# Tuning a nanobody against a scallop phospholipid-metabolizing enzyme

The target was phospholipid-metabolizing enzyme A-C1 from the scallop family, Pectinidae. The sequence used here may represent just one domain.

Target sequence: MKGFFRKIKGSLECFSASSTDLSKSLSCVESIRSQRARIERSLRKRKRGDMIKMIRKGFLHYAIYIGRDKIVDLVADNGGEVSSRNLYETVGDSECAIDNYLDEQRSPYSKRRVVQRALLSIADQHIYSLGTYNCEHFATWCRYGYKCCHQPCEVAAMFGAISESSLSSS

The binding site centered on a helical stretch from Arg112 to Asp124, which included the hydrophobic residues Leu119, Leu120, Ile122 and Ala123. Nearby strands supplied Ile66, Lys70 and Ser84, while loops added Arg48, Arg68 and Gln125.

Starting nanobody: DVQLQESGGGLVQAGGSLRLSCAASGSITSFLAVGWWRQAPGKEREFVARILKDGDIKLADSVKGRFTISIDSAENTLALQMNRLKPEDTAVYYCFAINDYLYWGQGTQVTVSS

Predicted complex (target, then binder):
């Protein structure tokens, strides 16, 4: 359903195994609207270059907001890949927040530079060691130039890098 | 808003060559990075090659020695010369460009028959 480059629509669509049921279709549309409203309430003040925290089952996932409802994050696919993804699809049912937690300890790069570092990581893929380098390390490196992780790195690397899409490493 | 359009895809026999082009609505040399990704049916997407604004080139190991990426300033296009093609090179090839945003083309099909 989601082709690598077929996400140019950028829309989140609700699908049902039995899509002929009108009441299921209407309930699915209402669920997507509720999810989107919740995400907007949590992220209303988001700016390009912000770190977006997503509370997953058992770990925290971090991404860089790049504007236009898009994020850049490190995912586990193909041994660790950086990709640009839709904000709402990536957050899904997770609770989320803007979380620039090092701003008081470190001077962040300008929002333009943060976004450029994130986007250029798509063009300049590295081989990531998922046992020691995860989505939170990537996000903090983009924003501050330093790799930090304040959650158990092994758990975050194992789960925080799982993604619906992947880019090959080279 | 930047528009990217790929061309040059097609059907070719193994061992053959193809040249892909990507036309941009803005100056191709003004981007921080331009390049190519590909996706084969049923497989995850794969980095192919890119050029940075400073001219630095990177190719995936799977295509080194066979593919060449270049910019044609006169035509304002990004090119991918693909030589000694193999069936595993069969994919949709997408051009991308980065400035303050990331842009993708619609893709062009490359099919390599054995």

Residues are numbered sequentially along each chain, without an antibody numbering scheme. All structures and binding outcomes came from a prediction model, and none were measured.

At the start, the nanobody's second binding loop, CDR2, placed Arg50 and Lys58 against the target's Ala123 to Gln125. In CDR3, Ile98 rested on the target's Leu119, and Asp100 formed a salt bridge with the target's Arg112. A script chose the mutations, applying each to the best design so far.

## Step 1: N99S

N99S, in CDR3, left predicted binding essentially unchanged. Asparagine had only grazed the target's Gln116 and Leu119, and serine grazed Leu119 alone, so there was probably little to lose. The nanobody's Tyr101 gained a hydrogen bond to the target's Arg68, without evident benefit. Asn99 stayed.

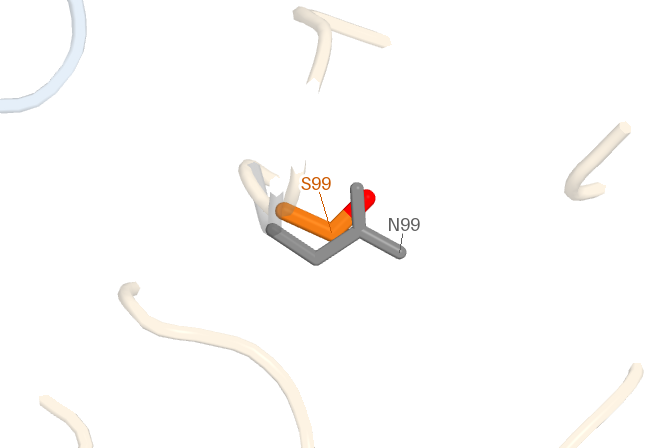
N99S, with the old side chain in gray and the new in orange; target residues, blue in other close-ups, are too distant to be drawn. The close-ups each come from a single predicted structure, whose polar contacts are dashed; the text goes by what most predictions agree on, which may be fewer bonds.

## Step 2: F96Y

Adding a hydroxyl to CDR3 with F96Y was expected to hurt. Tyrosine kept phenylalanine's packing against the target's Ala123 and added a hydrogen bond to its backbone. However, the pose shifted, separating the nanobody's Asp1 from the target's Arg68 and its Tyr101 from the target's Arg48. Those losses may have outweighed the new bond, and the mutation was dropped.

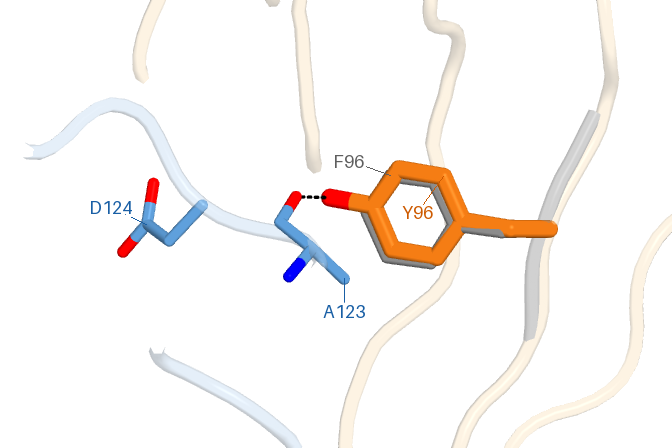
F96Y beside the target's Ala123 and Asp124, with the old nanobody laid onto the new pose.

## Step 3: L52F

L52F, in CDR2, improved predicted binding. Leucine had hardly reached the target's Leu120, whereas phenylalanine lay against Asp124. The nanobody's Ile98 also picked up packing with the target's Leu120. The broad ring probably filled space along the helix that leucine had left open. This became the best design so far.

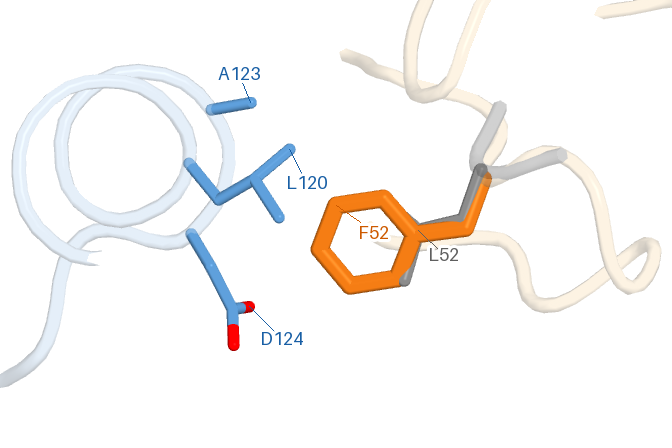
L52F with the target's Leu120, Ala123 and Asp124.

## Step 4: F96Y alongside Phe52

Tried with Phe52 in place, F96Y was predicted to be strongly deleterious. Tyrosine still sat on the target's Ala123, now without a hydrogen bond. The nanobody's Arg50 lost its own bond to that alanine's backbone, and Tyr101 again left the target's Arg48. Both attempts suggested that the hydroxyl was hard to accommodate without disturbing other contacts. Phe96 was retained.

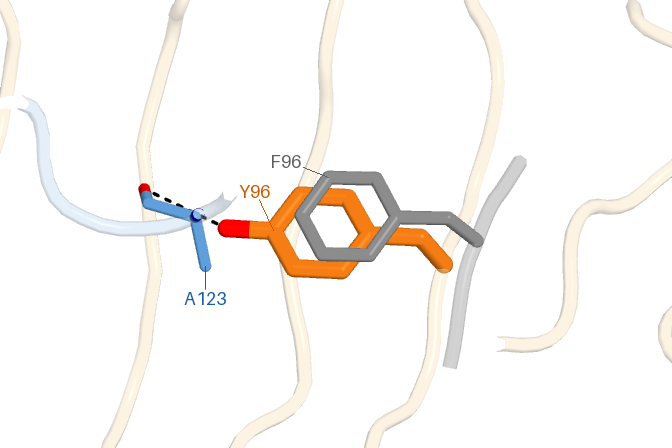
F96Y next to the target's Ala123.

## Step 5: Y101W

The CDR3 mutation Y101W was predicted to be neutral. Tyrosine had leaned on the target's Arg48 and Arg68, while tryptophan covered Ile66, Gly67, Arg68 and Lys70. The bigger ring apparently traded one patch for another of similar value, and it was not kept.

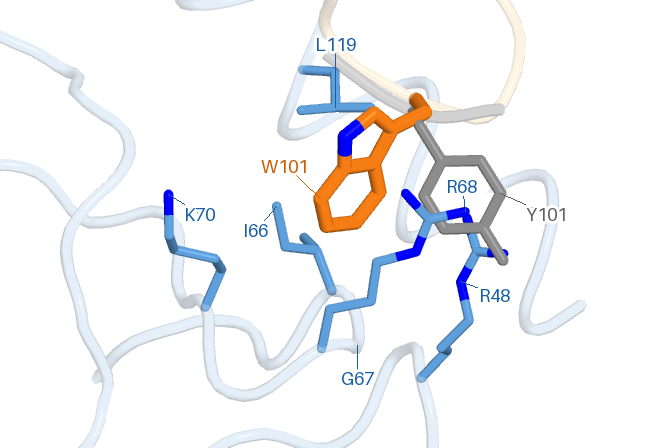
Y101W among the target's Arg48, Ile66, Gly67, Arg68 and Lys70.

## Step 6: L102S

L102S, also in CDR3, made the nanobody much less likely to bind, by the model. Both side chains only brushed the target's Ser84, Leu119 and Ile122. Elsewhere, the nanobody's Lys58 lost its hydrogen bond to the backbone of the target's Gln125. These modest changes did not fully explain so large a drop. The serine was discarded.

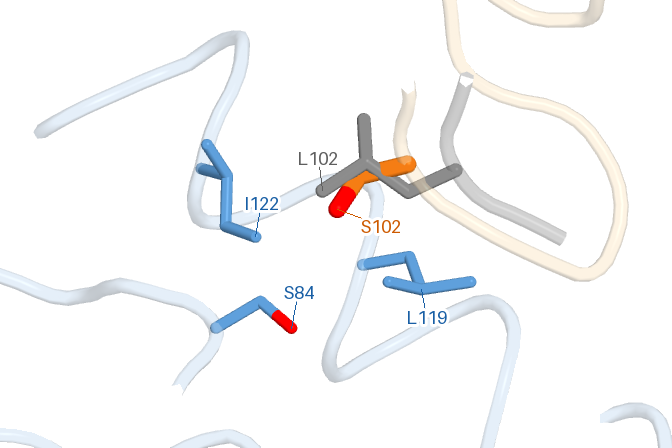
L102S facing the target's Ser84, Leu119 and Ile122.

## Step 7: L102F

With L102F, predicted binding was sharply reduced. Phenylalanine made firmer contact with the target's Ile122 than leucine had, and the nanobody's Phe52 reached the target's Leu120, while Tyr101 came off the target's Arg48. The contacts offered no clear cause, but extra hydrophobic packing evidently did not guarantee a gain. The mutation was set aside.

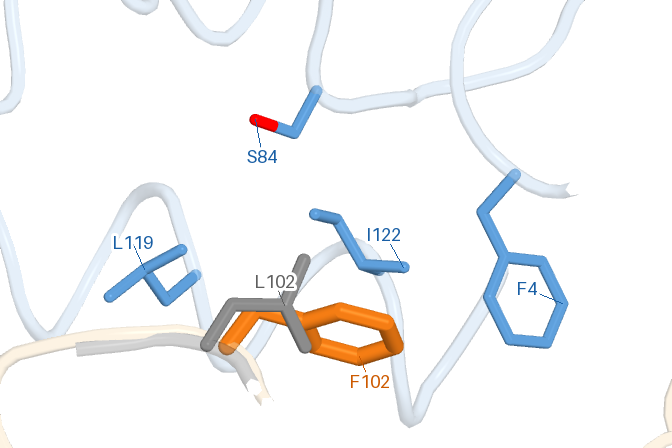
L102F with the target's Phe4, Ser84, Leu119 and Ile122.

## Step 8: K58Q

Removing a CDR2 charge with K58Q was expected to hurt considerably. Lysine had formed a salt bridge with the target's Asp124 and a hydrogen bond to the Gln125 backbone. Glutamine, shorter and uncharged, merely skimmed Asp124 and His126.

The pose also moved, and the nanobody's Arg50 exchanged its bond to the target's Ala123 backbone for bonds to Leu120 and Ile122. Lys58 seemed to help position the loop, and it stayed.

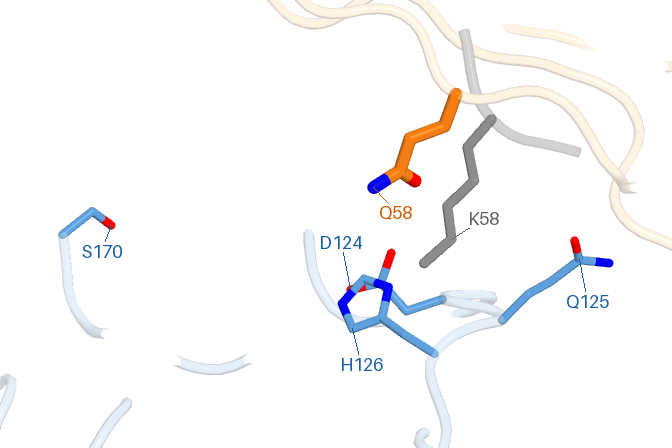
K58Q near the target's Asp124, Gln125 and His126.

## Step 9: L102D

L102D was predicted to be beneficial. Where leucine had made only glancing contacts, aspartate formed a salt bridge with the target's Lys70, hydrogen-bonded to Ser84 and nestled against Leu119. Trp104, in the nanobody's framework, also settled onto the target's Ile122.

Despite its hydrophobic neighbors, this spot appeared to favor a negative charge. A carboxylate can engage a lysine and a hydroxyl together, which leucine, serine and phenylalanine had not done. Asp102 was carried forward with Phe52.

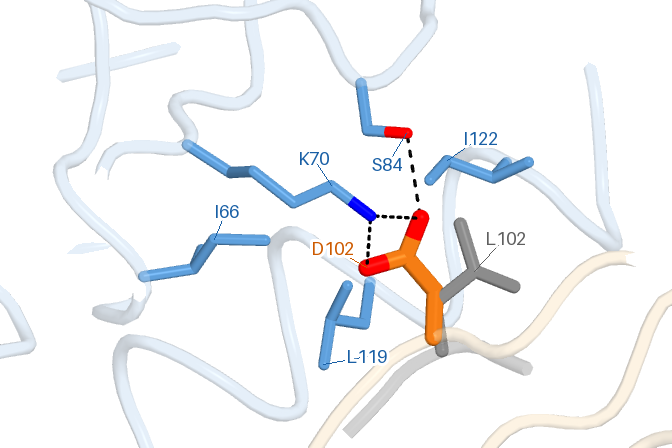
L102D among the target's Ile66, Lys70, Ser84, Leu119 and Ile122.

## Step 10: Y101R

Y101R greatly reduced predicted binding. Tyrosine had lain against the target's Arg68, but the arginine variant could not be placed reliably. Repulsion from the target's Arg48 and Arg68 was a plausible cause, consistent with the earlier tolerance of uncharged tryptophan. Tyr101 remained.

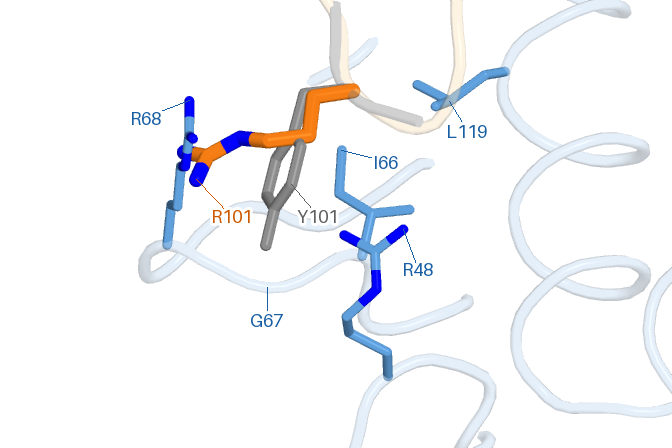
Y101R laid onto the earlier design's pose, near the target's Arg48, Ile66 and Arg68.

## Step 11: Y103W

At the end of CDR3, Y103W was expected to make little difference. Tryptophan turned a faint contact with the target's Arg68 into proper packing. Meanwhile, the framework's Arg45 lost a backbone hydrogen bond to the target's Asn78, and its Phe47 parted from the target's Gln125. Gain and losses may have canceled out, and the mutation was not adopted.

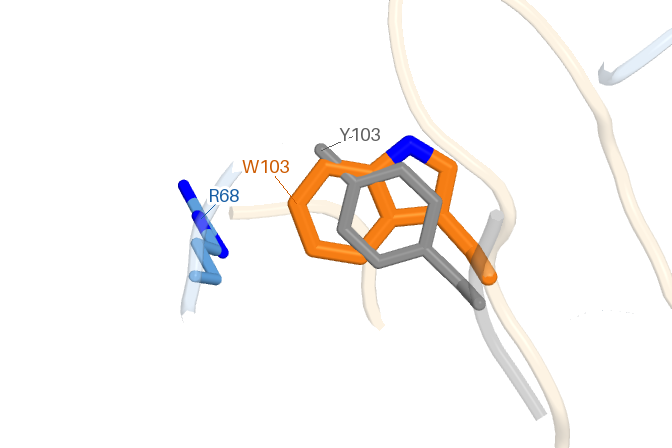
Y103W beside the target's Arg68.

## Step 12: D102K

The charge reversal D102K left the nanobody far less likely to bind, by the model. It removed the carboxylate that had engaged the target's Lys70 and Ser84, and no dependable pose emerged. A positive side chain facing Lys70 probably turned attraction into repulsion. Asp102 was kept.

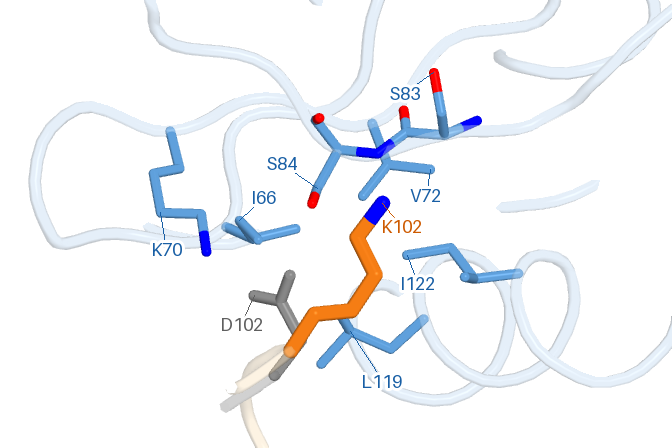
D102K laid onto the earlier design's pose, near the target's Lys70, Ser84 and Leu119.

## Step 13: F96L

F96L was expected to help. Leucine gave up phenylalanine's packing on the target's Ala123 and only brushed Ile122, but CDR2 gained contacts. Its Arg50 hydrogen-bonded to the target's Asp124 backbone, its Phe52 met Ala123, and its Lys58 lay against Gln125.

The framework's Glu44 also moved away from the target's similarly charged Asp77, although Arg45 lost its backbone bond to the target's Asn78. A smaller residue may have let CDR2 settle closer, which would also fit the poor results with bulkier tyrosine. Leu96 joined the best design so far.

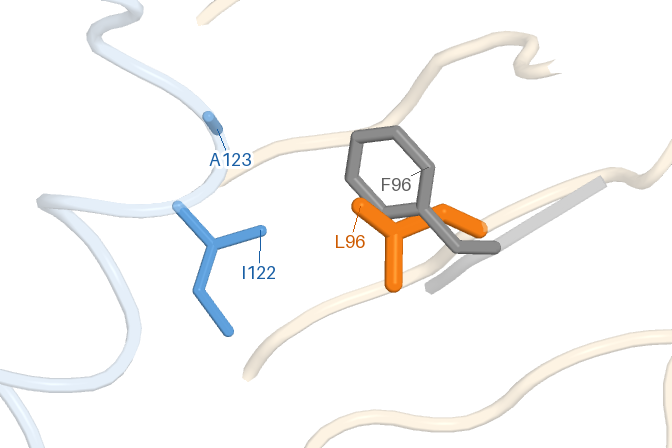
F96L with the target's Ile122 and Ala123.

## Step 14: Y103H

Predicted binding was about the same after Y103H. Tyrosine had touched the target's Arg68 lightly, and histidine found no consistent partner. Together with the tryptophan result, this suggested that the position contributed little. Tyr103 stayed.

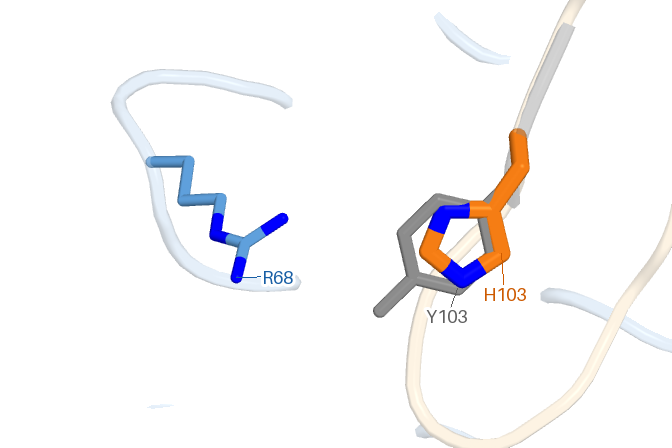
Y103H and the target's Arg68.

## Step 15: R50L

R50L, in CDR2, was predicted to be highly deleterious. Arginine had packed against the target's Ala123, hydrogen-bonded to the backbones of Ala123 and Asp124, and formed a salt bridge with Asp124. Leucine's side chain can supply none of those polar interactions, which likely explained why the model found no convincing pose. The mutation was rejected.

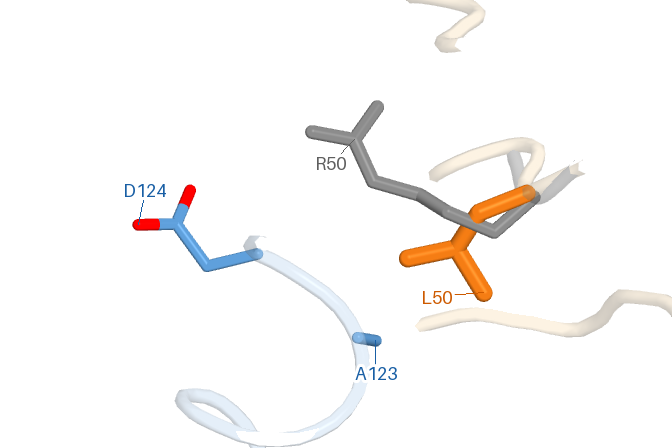
R50L laid onto the earlier design's pose, beside the target's Ala123 and Asp124.

## Step 16: D102V

D102V was expected to hurt badly. Valine preserved packing with the target's Leu119 but lost aspartate's links to Lys70 and Ser84, again suggesting that packing alone was insufficient here.

Elsewhere in the nanobody, Arg50 lost both bonds to the target's backbone, Leu32 left the target's Leu120, and Glu44 approached the target's negatively charged Glu81. A regained salt bridge from Lys58 to the target's Asp124 did not compensate, and Asp102 remained.

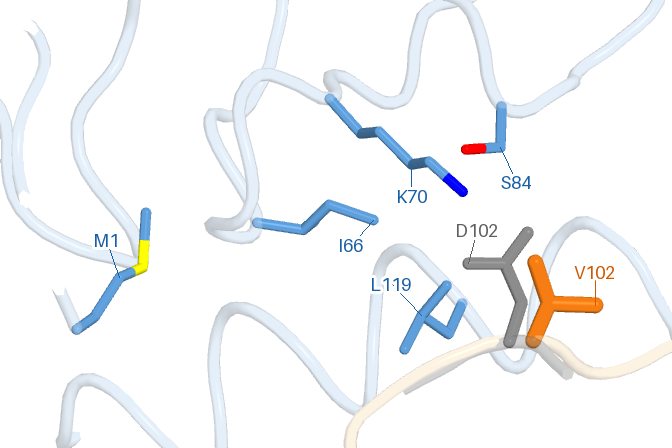
D102V near the target's Ile66, Lys70, Ser84 and Leu119.

## Step 17: K58D

K58D reduced predicted binding severely. Lysine had rested on the target's Gln125 and bonded to its backbone, whereas the aspartate variant had no reliable placement. Aspartate was probably too short for that bond and may have been repelled by the target's Asp124. Lys58 was retained.

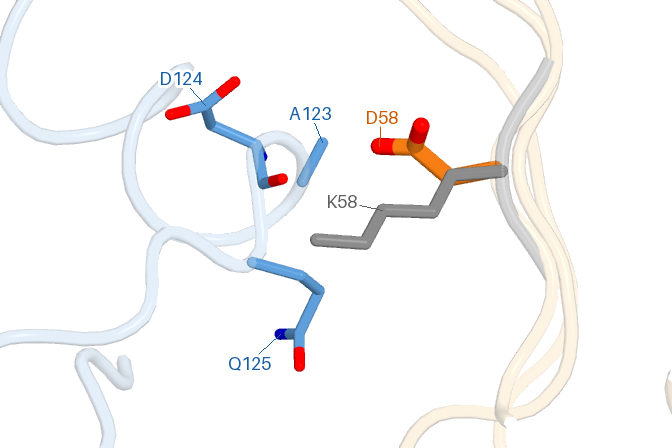
K58D laid onto the earlier design's pose, with the target's Ala123, Asp124 and Gln125.

## The final design: L52F, F96L and L102D

The best design overall carried L52F, F96L and L102D. By the model, it was far more likely to bind than the starting nanobody, and its interface was predicted with confidence.

Final sequence: DVQLQESGGGLVQAGGSLRLSCAASGSITSFLAVGWWRQAPGKEREFVARIFKDGDIKLADSVKGRFTISIDSAENTLALQMNRLKPEDTAVYYCLAINDYDYWGQGTQVTVSS

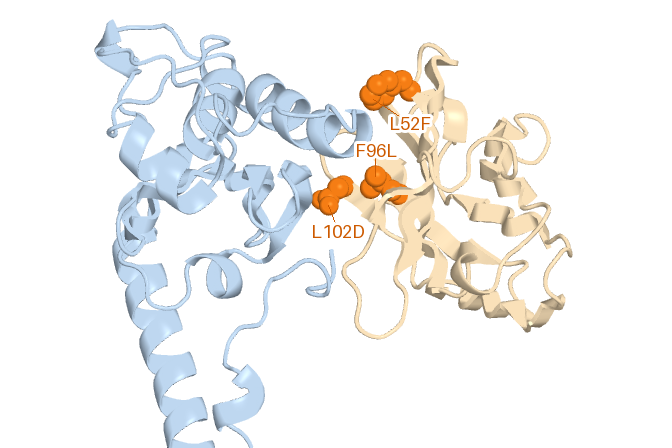
The final complex, with the target in pale blue, the nanobody in pale orange and the mutated side chains as orange spheres.

## What this target wants from a binder

The predictions favored two oppositely charged anchors. In CDR2, the long, positive Arg50 and Lys58 held the target's Ala123 to Gln125. In CDR3, the short, negative Asp102 paired with the target's Lys70 and Ser84. The nanobody's Asp1 and Asp100 added salt bridges, and its Leu32 and Ile98 covered the helix, though these four were never varied.

Around the anchors, the model preferred phenylalanine to leucine at nanobody position 52, and leucine to either ring at 96. Position 101 accepted tyrosine or tryptophan, while exchanging rings at 103 achieved little.

The predictions argued against shortening and neutralizing the nanobody's Arg50 or Lys58, placing an acid at 58, or putting a positive charge at 101 or 102. They also disfavored tyrosine at 96 and every uncharged residue tried at 102. Overall, they rewarded matching the target's local charges, and favored added bulk only where there appeared to be room for it.